Minibinder design against a Holliday junction resolvase from Caudoviricetes

Target sequence: MEYIIHVKGMESAPQGSKKHVGNGIMVETSKRLKSWRNQVNLRAKLIVDDIIKEPVEIEVVFWFKRPKLHYLPCGMIRQAAPVYITNKNKGDLDKHCRALLDSLTKSAFADDSQVVSLHAVKKYCETESETGATIKIRTINETNLMGGLS

Starting binder: QLKVDPKALEKAGKVLIKDPKKAIKEHKDIFKVAFQIFLIEEGIPLTLDNFIVFIAAIMDDMGYSRKEIRKFVKKNRPDLEYMYKLIKKELLQ

Backbone model:
Amino acid sequence: MEYIIHVKGMESAPQGSKKHVGNGIMVETSKRLKSWRNQVNLRAKLIVDDIIKEPVEIEVVFWFKRPKLHYLPCGMIRQAAPVYITNKNKGDLDKHCRALLDSLTKSAFADDSQVVSLHAVKKYCETESETGATIKIRTINETNLMGGLS
Amino acid sequence: QLKVDPKALEKAGKVLIKDPKKAIKEHKDIFKVAFQIFLIEEGIPLTLDNFIVFIAAIMDDMGYSRKEIRKFVKKNRPDLEYMYKLIKKELLQ
């Protein structure tokens, strides 16, 4: 069984540093992260039929806005513009994956320990409206491996 | 400054779930303002998909299960699309 979740029109936020506020309490300091996680969570609840109990495989593409240097004056993307993001400005891939898995916990699956395979990539998109993520969640079923692995 | 009375939105939500056509006729303006607030707070663009997510978020806040929300959206998709089109037209004026 495969689910495809799209978030469009906002960039993925990395799970950043937490501020210690005393009594052992930690506070997430990124307002953008809260909105990002909320959008993933809501869309997962709308798409995923029931909380998945089986092992899952995840494929994700995080789509980011291109810097202006990637564009010709006419507005077309330069032929030599990179597809992959290798600078630190958008955040590390593992931090985006942490935010994603936390957002999907209890909205798509019960616990992130169910994720047995994660394939993730950061890419530039062609238009700002396509920023966000494409998230594929595939259940593993020992009776039907082709349905769980495709 | 955009504001929505939470009790008025809950009442409009109850009407929506029971009779979407009545909600469009009688409560469209409160959904319009609440949707504007949702778009601003979440930082997301004006689209039909984001309107559907907004409706799902209202139902989730009201305590509906994901199965109930999905069934409602599937059954009432044409009415929800029509309400979105009316709201979009007013927001773009």

All structures and binding effects described here are computed predictions, not measurements.

Trial 1. The replacements are G43D, K67E and I69V. Binder Gly43 grazes target Gly9 and Met10, Lys67 forms a salt bridge with target Asp50, and Ile69 brushes target Leu46. The predicted affinity falls far below that of the starting design, which remains the parent. Asp43 and Glu67 hold no lasting contact, while Val69 still brushes Leu46. Reversing the charge near Asp50 is a plausible cost, though the three effects cannot be separated.

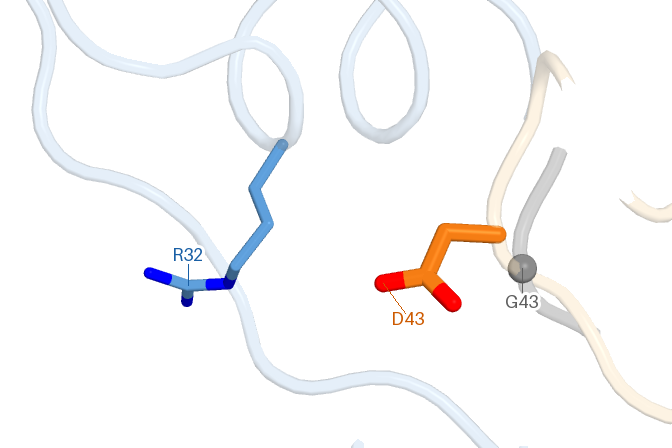
G43D near target Arg32, with the old side chain in gray, the new one in orange and target residues in blue. Each close-up shows one of several predicted models, with close polar atoms joined by dashes; the text counts only contacts that most of the models share.

Trial 2. P45A changes a binder loop proline that rests against target Gly9. With this replacement, the binder is predicted to bind much less avidly, and the parent stays. Ala45 hardly reaches Gly9. The proline ring probably both supplies contact surface and stiffens the loop.

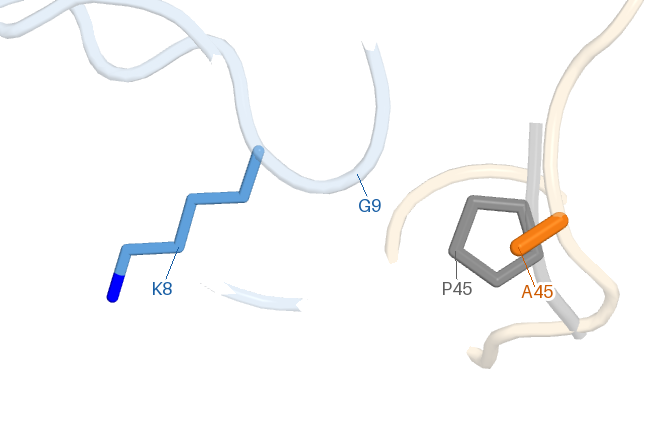
P45A with target Lys8 and Gly9.

Trial 3. Consider E42Q in binder helix 2, where Glu42 hydrogen-bonds to target Asn38 and Gln39 and packs against Asn38. It is predicted to improve binding, and the variant becomes the parent. Gln42 keeps both hydrogen bonds. A neutral amide, able to donate as well as accept, may suit these uncharged partners better than a carboxylate.

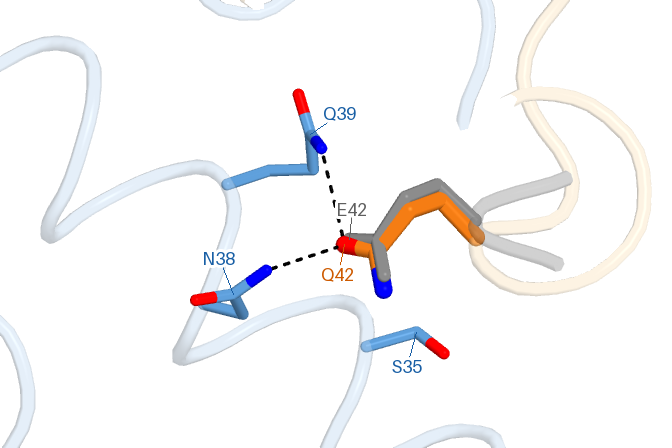
E42Q with target Ser35, Asn38 and Gln39.

Trial 4. A56L, D60N and R66Q are made together. Binder Ala56 touches target Leu46, Asp60 pairs with target Lys45, and Arg66 lies against Lys45 while hydrogen-bonding to the backbone of target Val48 and Ser107. Put simply, the variant is expected to stick less tightly, and it is dropped. Leu56 spreads over target Leu42, Lys45 and Leu46, Asn60 has a hydrogen bond in place of the salt bridge, and Gln66 preserves the arginine's contacts. The lost charge pair or crowding by leucine could be responsible.

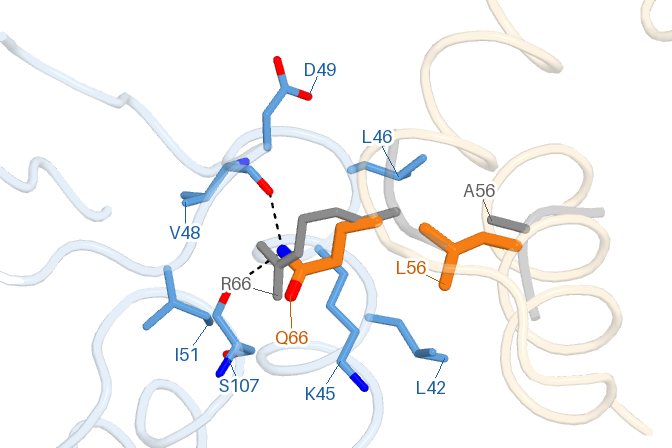
R66Q and A56L with target Leu42, Lys45, Leu46, Val48 and Ser107.

Trial 5. R70E reverses a charge in binder helix 4. Arg70 hydrogen-bonds to the backbone of target Lys45, Val48 and Asp49, packs on Leu46 and Asp49, and forms a salt bridge with the latter. What this does to predicted binding is weaken it sharply, so Arg70 stays. The variant has no reliable placement on the target. Glutamate cannot donate to backbone carbonyls and is likely repelled by target Asp49.

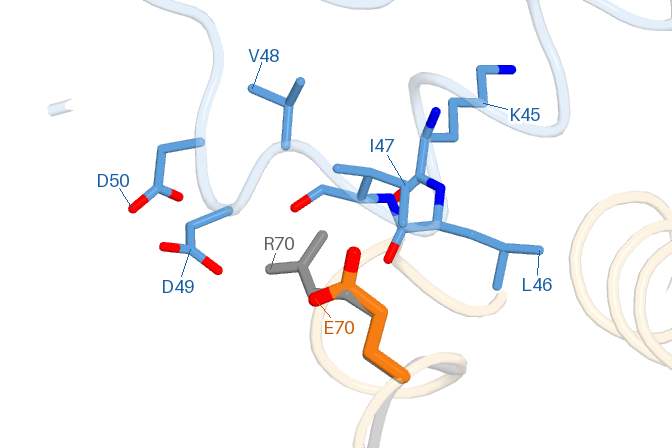
R70E overlaid on the parent's pose, with target Lys45 through Asp50.

Trial 6. Q42M, I44V and I69K alter binder Gln42, bonded to target Asn38 and Gln39; Ile44, packed against target Met10 and Gln39; and Ile69, at the edge of target Leu46. The computed verdict is strongly detrimental, and none is kept. No dependable pose emerges. Methionine's inability to replace the amide's hydrogen bonds is one possible cause.

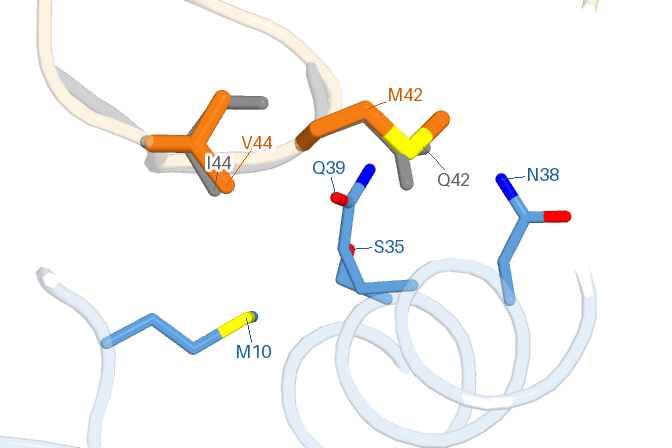
Q42M and I44V overlaid on the parent's pose, with target Met10, Ser35, Asn38 and Gln39.

Trial 7. The replacements are D19N, I44V and D79F. Of these binder residues, only Ile44 steadily touches the target, at Met10 and Gln39. Predicted affinity declines, and the parent stands. Val44 retains Gln39 but loses Met10, while Asn19 and Phe79 make no steady contact. Binder Asp49 gains a salt bridge with target Arg43, and binder Arg70 loses backbone hydrogen bonds. Valine may be too short, although the other replacements could act indirectly.

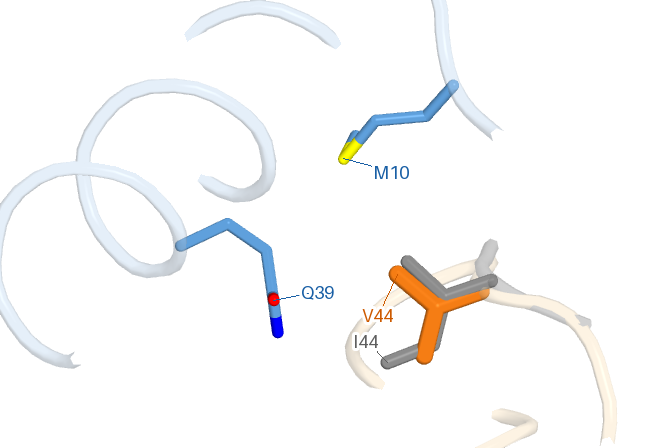
I44V with target Met10 and Gln39.

Trial 8. R70V puts a small nonpolar residue in place of the binder arginine that engages target Lys45, Leu46, Val48 and Asp49. With it, the binder is expected to bind less avidly, so it is set aside. Val70 packs only on Leu46, and binder Arg66 now leans on target Asp49. The milder predicted loss than with glutamate suggests that removing arginine's polar contacts is costly and that a negative charge adds a further penalty.

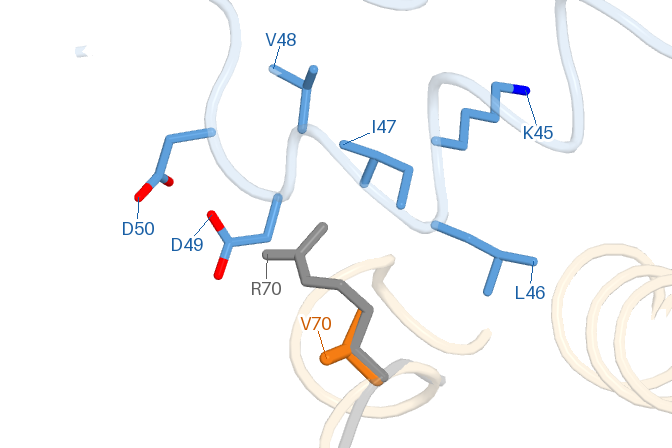
R70V with target Lys45 through Asp50.

Trial 9. Consider Q42L, R66W and R70H, which replace the binder's hydrogen-bond partner for target Asn38 and Gln39 and both arginines that bond to the target backbone around Val48. The set is predicted to worsen binding greatly and is discarded. The binder shifts: Leu42 meets target Leu33 and Lys34, Trp66 covers target Leu42, Lys45 and Leu46, and binder Ile44 leaves its partners. His70 makes hydrogen bonds but no salt bridge. The new packing apparently cannot make up for the lost polar anchors.

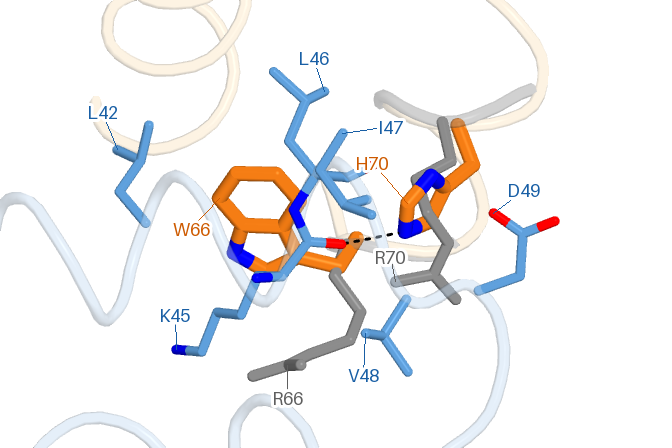
R70H and R66W with target Leu42 and Lys45 through Asp49, the parent overlaid on the variant's pose.

Trial 10. E41I, I44F and N50F come next. Binder Glu41 has a backbone hydrogen bond to target Ser35, Ile44 contacts target Met10 and Gln39, and Asn50 hydrogen-bonds to target Arg43. Put simply, the variant is expected to stick far less tightly, and the parent is retained. Its position on the target is uncertain, so contacts offer no explanation, though two added aromatic rings might be hard to accommodate.

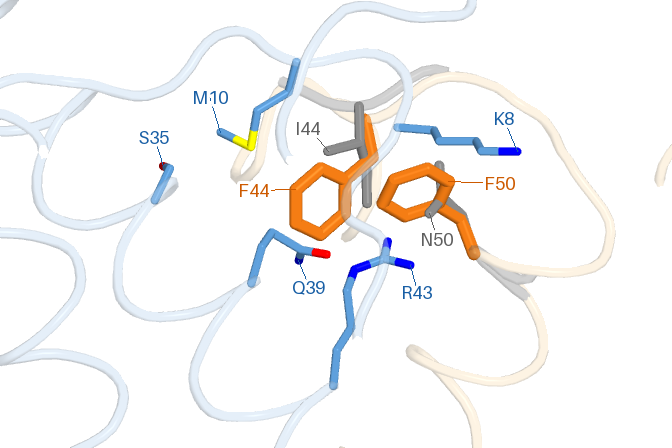
I44F and N50F overlaid on the parent's pose, with target Lys8, Met10, Gln39 and Arg43.

Trial 11. R66Q is paired with I69M in binder helix 4. Arg66 contacts target Lys45 and the backbone of Val48 and Ser107, while Ile69 only skims target Leu46. What the pair does to modelled binding is strengthen it, and both enter the parent. Gln66 keeps the backbone bonds, Met69 packs on Lys45, and binder Ile52 gains contact with Leu46. Removing a positive charge near Lys45 and adding flexible packing may both help. The shared R66Q suggests that trial 4 suffered from its other replacements.

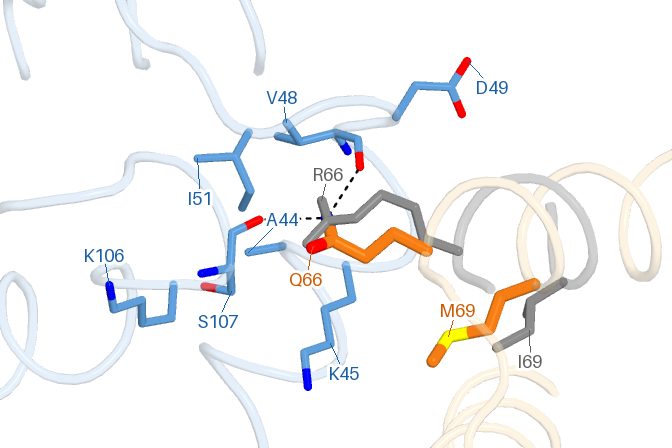
R66Q and I69M with target Lys45, Val48, Asp49 and Ser107.

Trial 12. Q66K changes the binder glutamine that packs on target Lys45 and bonds to the backbone of Val48 and Ser107. The computed verdict is detrimental, and Gln66 stays. Lys66 makes the same contacts, but binder Ile52 loses target Leu46 and binder Lys67 loses target Asp50. A positive charge near target Lys45 may unsettle the surrounding interface.

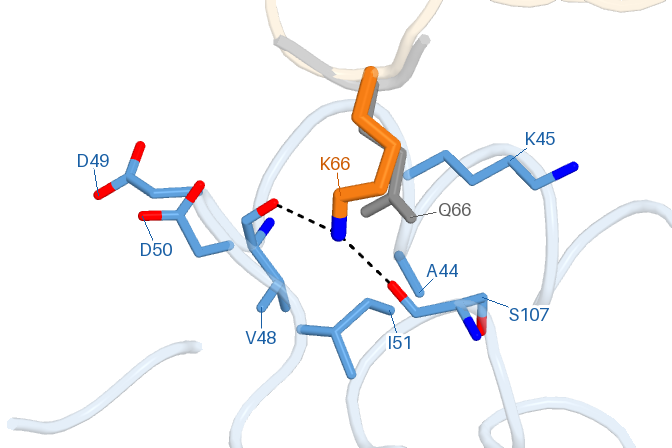
Q66K with target Lys45, Val48, Asp50 and Ser107.

Trial 13. Q42G and M69Y replace binder Gln42, which contacts target Ser35, Asn38 and Gln39, and Met69, which lies on target Lys45. Predicted affinity drops steeply, leaving the parent unchanged. No trustworthy pose is found. Glycine removes the side-chain hydrogen bonds and may loosen helix 2, but the tyrosine could also contribute.

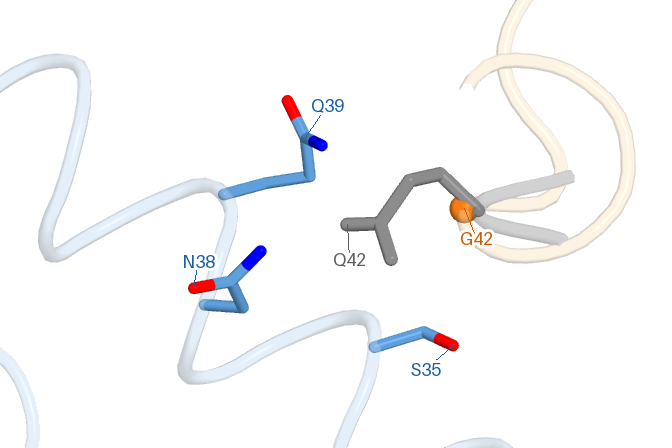
Q42G with target Ser35, Asn38 and Gln39.

Trial 14. The replacements are F38Y, D49E and A57Q. In the parent, binder Phe38 grazes target Asn38, Gln39 and Leu42, binder Asp49 has no stable contact, and Ala57 touches target Leu42. With all three, the binder is predicted to bind more avidly, and this becomes the parent. Tyr38 hydrogen-bonds to Gln39, Glu49 forms a salt bridge with target Arg43, and Gln57 bonds to Asn38 while still packing on Leu42. Each seems to bring a polar group within reach of the target helix, but their individual shares are unknown.

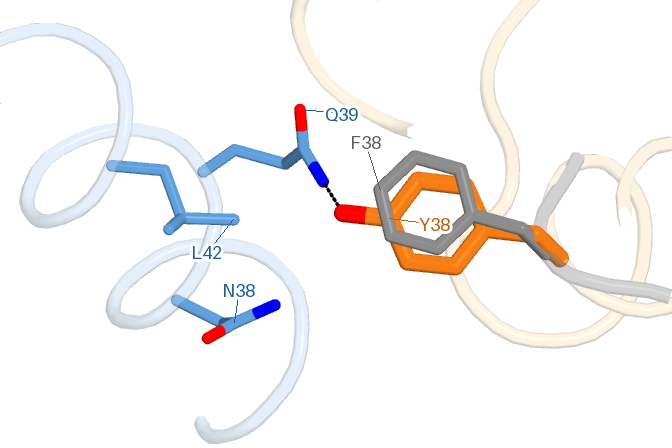
F38Y with target Asn38, Gln39 and Leu42.

Trial 15. Consider E41D and A56V, at the binder residues that make a backbone hydrogen bond to target Ser35 and pack on target Leu46, respectively. They are predicted to leave binding about the same and are not adopted. Both contacts persist. A backbone bond need not depend on side-chain length, and valine seems to fit without adding a partner.

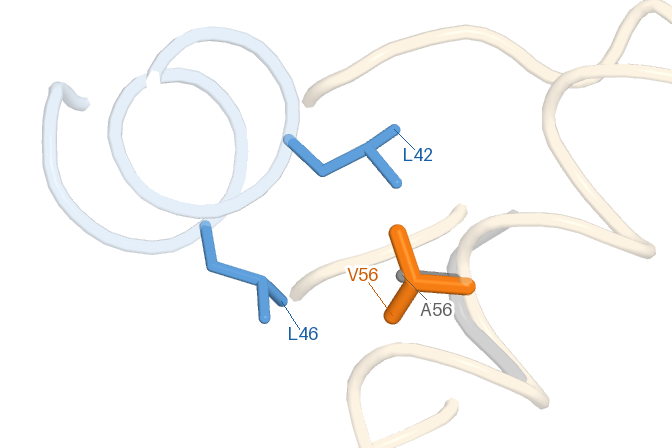
A56V with target Leu42 and Leu46.

Trial 16. E49K, Q57M and Q66N alter the binder's salt bridge to target Arg43, its amide beside target Asn38 and Leu42, and its amide bonded to the backbone of target Val48 and Ser107. Put simply, the variant is expected to stick less tightly, so the parent stays. Lys49 scarcely contacts Arg43, Met57 keeps only the Leu42 packing, and Asn66 retains the backbone bonds. Binder Gln42 also loses its bond to Asn38. Charge repulsion and the missing hydrogen bonds are likely contributors.

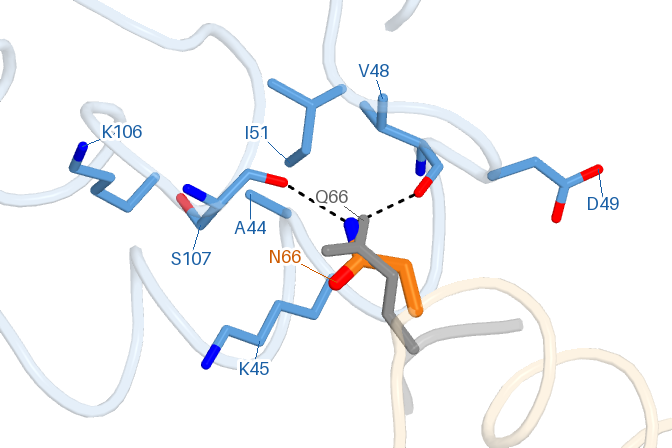
Q66N with target Lys45, Val48, Asp49 and Ser107.

Trial 17. Y38F, N50Y and Q57H replace binder residues that hydrogen-bond to target Gln39, Arg43 and Asn38, respectively. What they do to predicted binding is weaken it, and none is carried forward. Phe38 makes only glancing contact, and His57 merely packs on target Leu42. Tyr50 lies against Gln39 and Arg43 and bonds to the backbone of target Lys8, which apparently does not offset the bonds lost along the target helix.

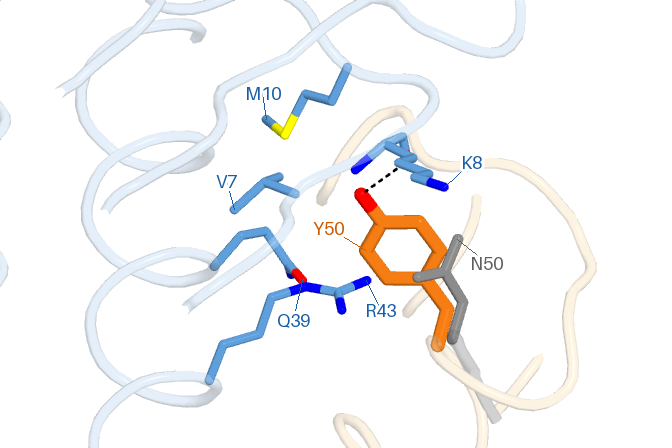
N50Y with target Lys8, Met10, Gln39 and Arg43.

Trial 18. E41D, E49S and Q57M change binder Glu41, backbone-bonded to target Ser35; Glu49, paired with target Arg43; and Gln57, against target Asn38 and Leu42. The computed verdict is strongly detrimental, and the parent stands. Asp41 loses its bond, Ser49 offers only a hydrogen bond, and Met57 only packs. Binder Gln42 loses its bond to Asn38, and Ile44 separates from target Gln39. Since E41D was tolerated in trial 15, suspicion falls on the other replacements or the combination.

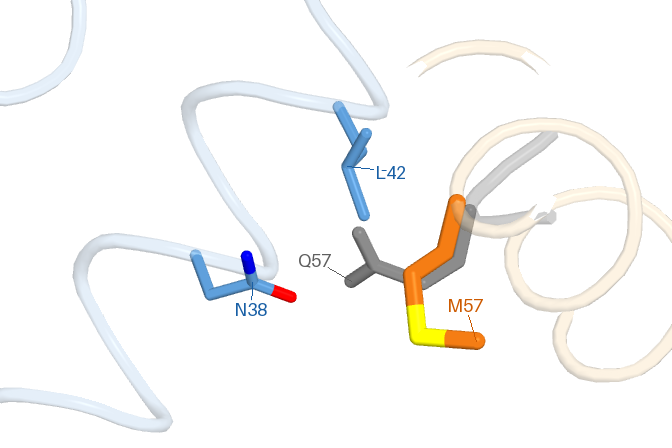
Q57M with target Asn38 and Leu42.

The best design is the trial 14 variant, carrying F38Y, E42Q, D49E, A57Q, R66Q and I69M. It has a confidently modelled interface and is predicted to bind far better than the starting design.

Final binder: QLKVDPKALEKAGKVLIKDPKKAIKEHKDIFKVAFQIYLIEQGIPLTLENFIVFIAQIMDDMGYSQKEMRKFVKKNRPDLEYMYKLIKKELLQ

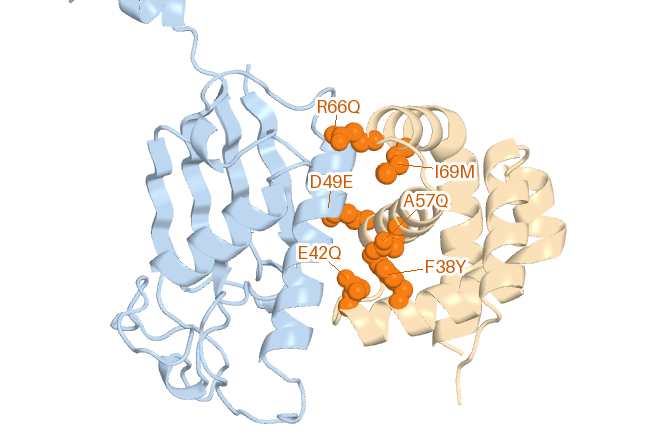
The final complex, with the target in pale blue, the binder in pale orange and side chains that differ from the start as orange spheres.

Against this target, the predictions favor polar contacts surrounding a compact nonpolar patch. Target Asn38 and Gln39 are best met by neutral hydrogen-bonding groups: binder Gln42, with Tyr38 and Gln57 supported as part of a set. Target Arg43 pairs with binder Glu49 and Asn50, and target Lys45 with binder Asp60. At the end of that target helix, the favored binder residues are Gln66, bonded to the backbone of target Val48 and Ser107, and Arg70, which supplies both backbone hydrogen bonds and a positive charge for target Asp49.

For packing, the predictions favor binder Val53, a small residue at 56 and Met69 over target Leu42 and Leu46, with binder Ile44 and Pro45 against target Met10 and Gly9. Single replacements argue against alanine at binder position 45, lysine at 66, and glutamate or valine at 70. Combined replacements argue more tentatively against shortening Ile44, removing the amides at 42 and 57, breaking the salt bridges, or trading hydrogen bonds for hydrophobic bulk.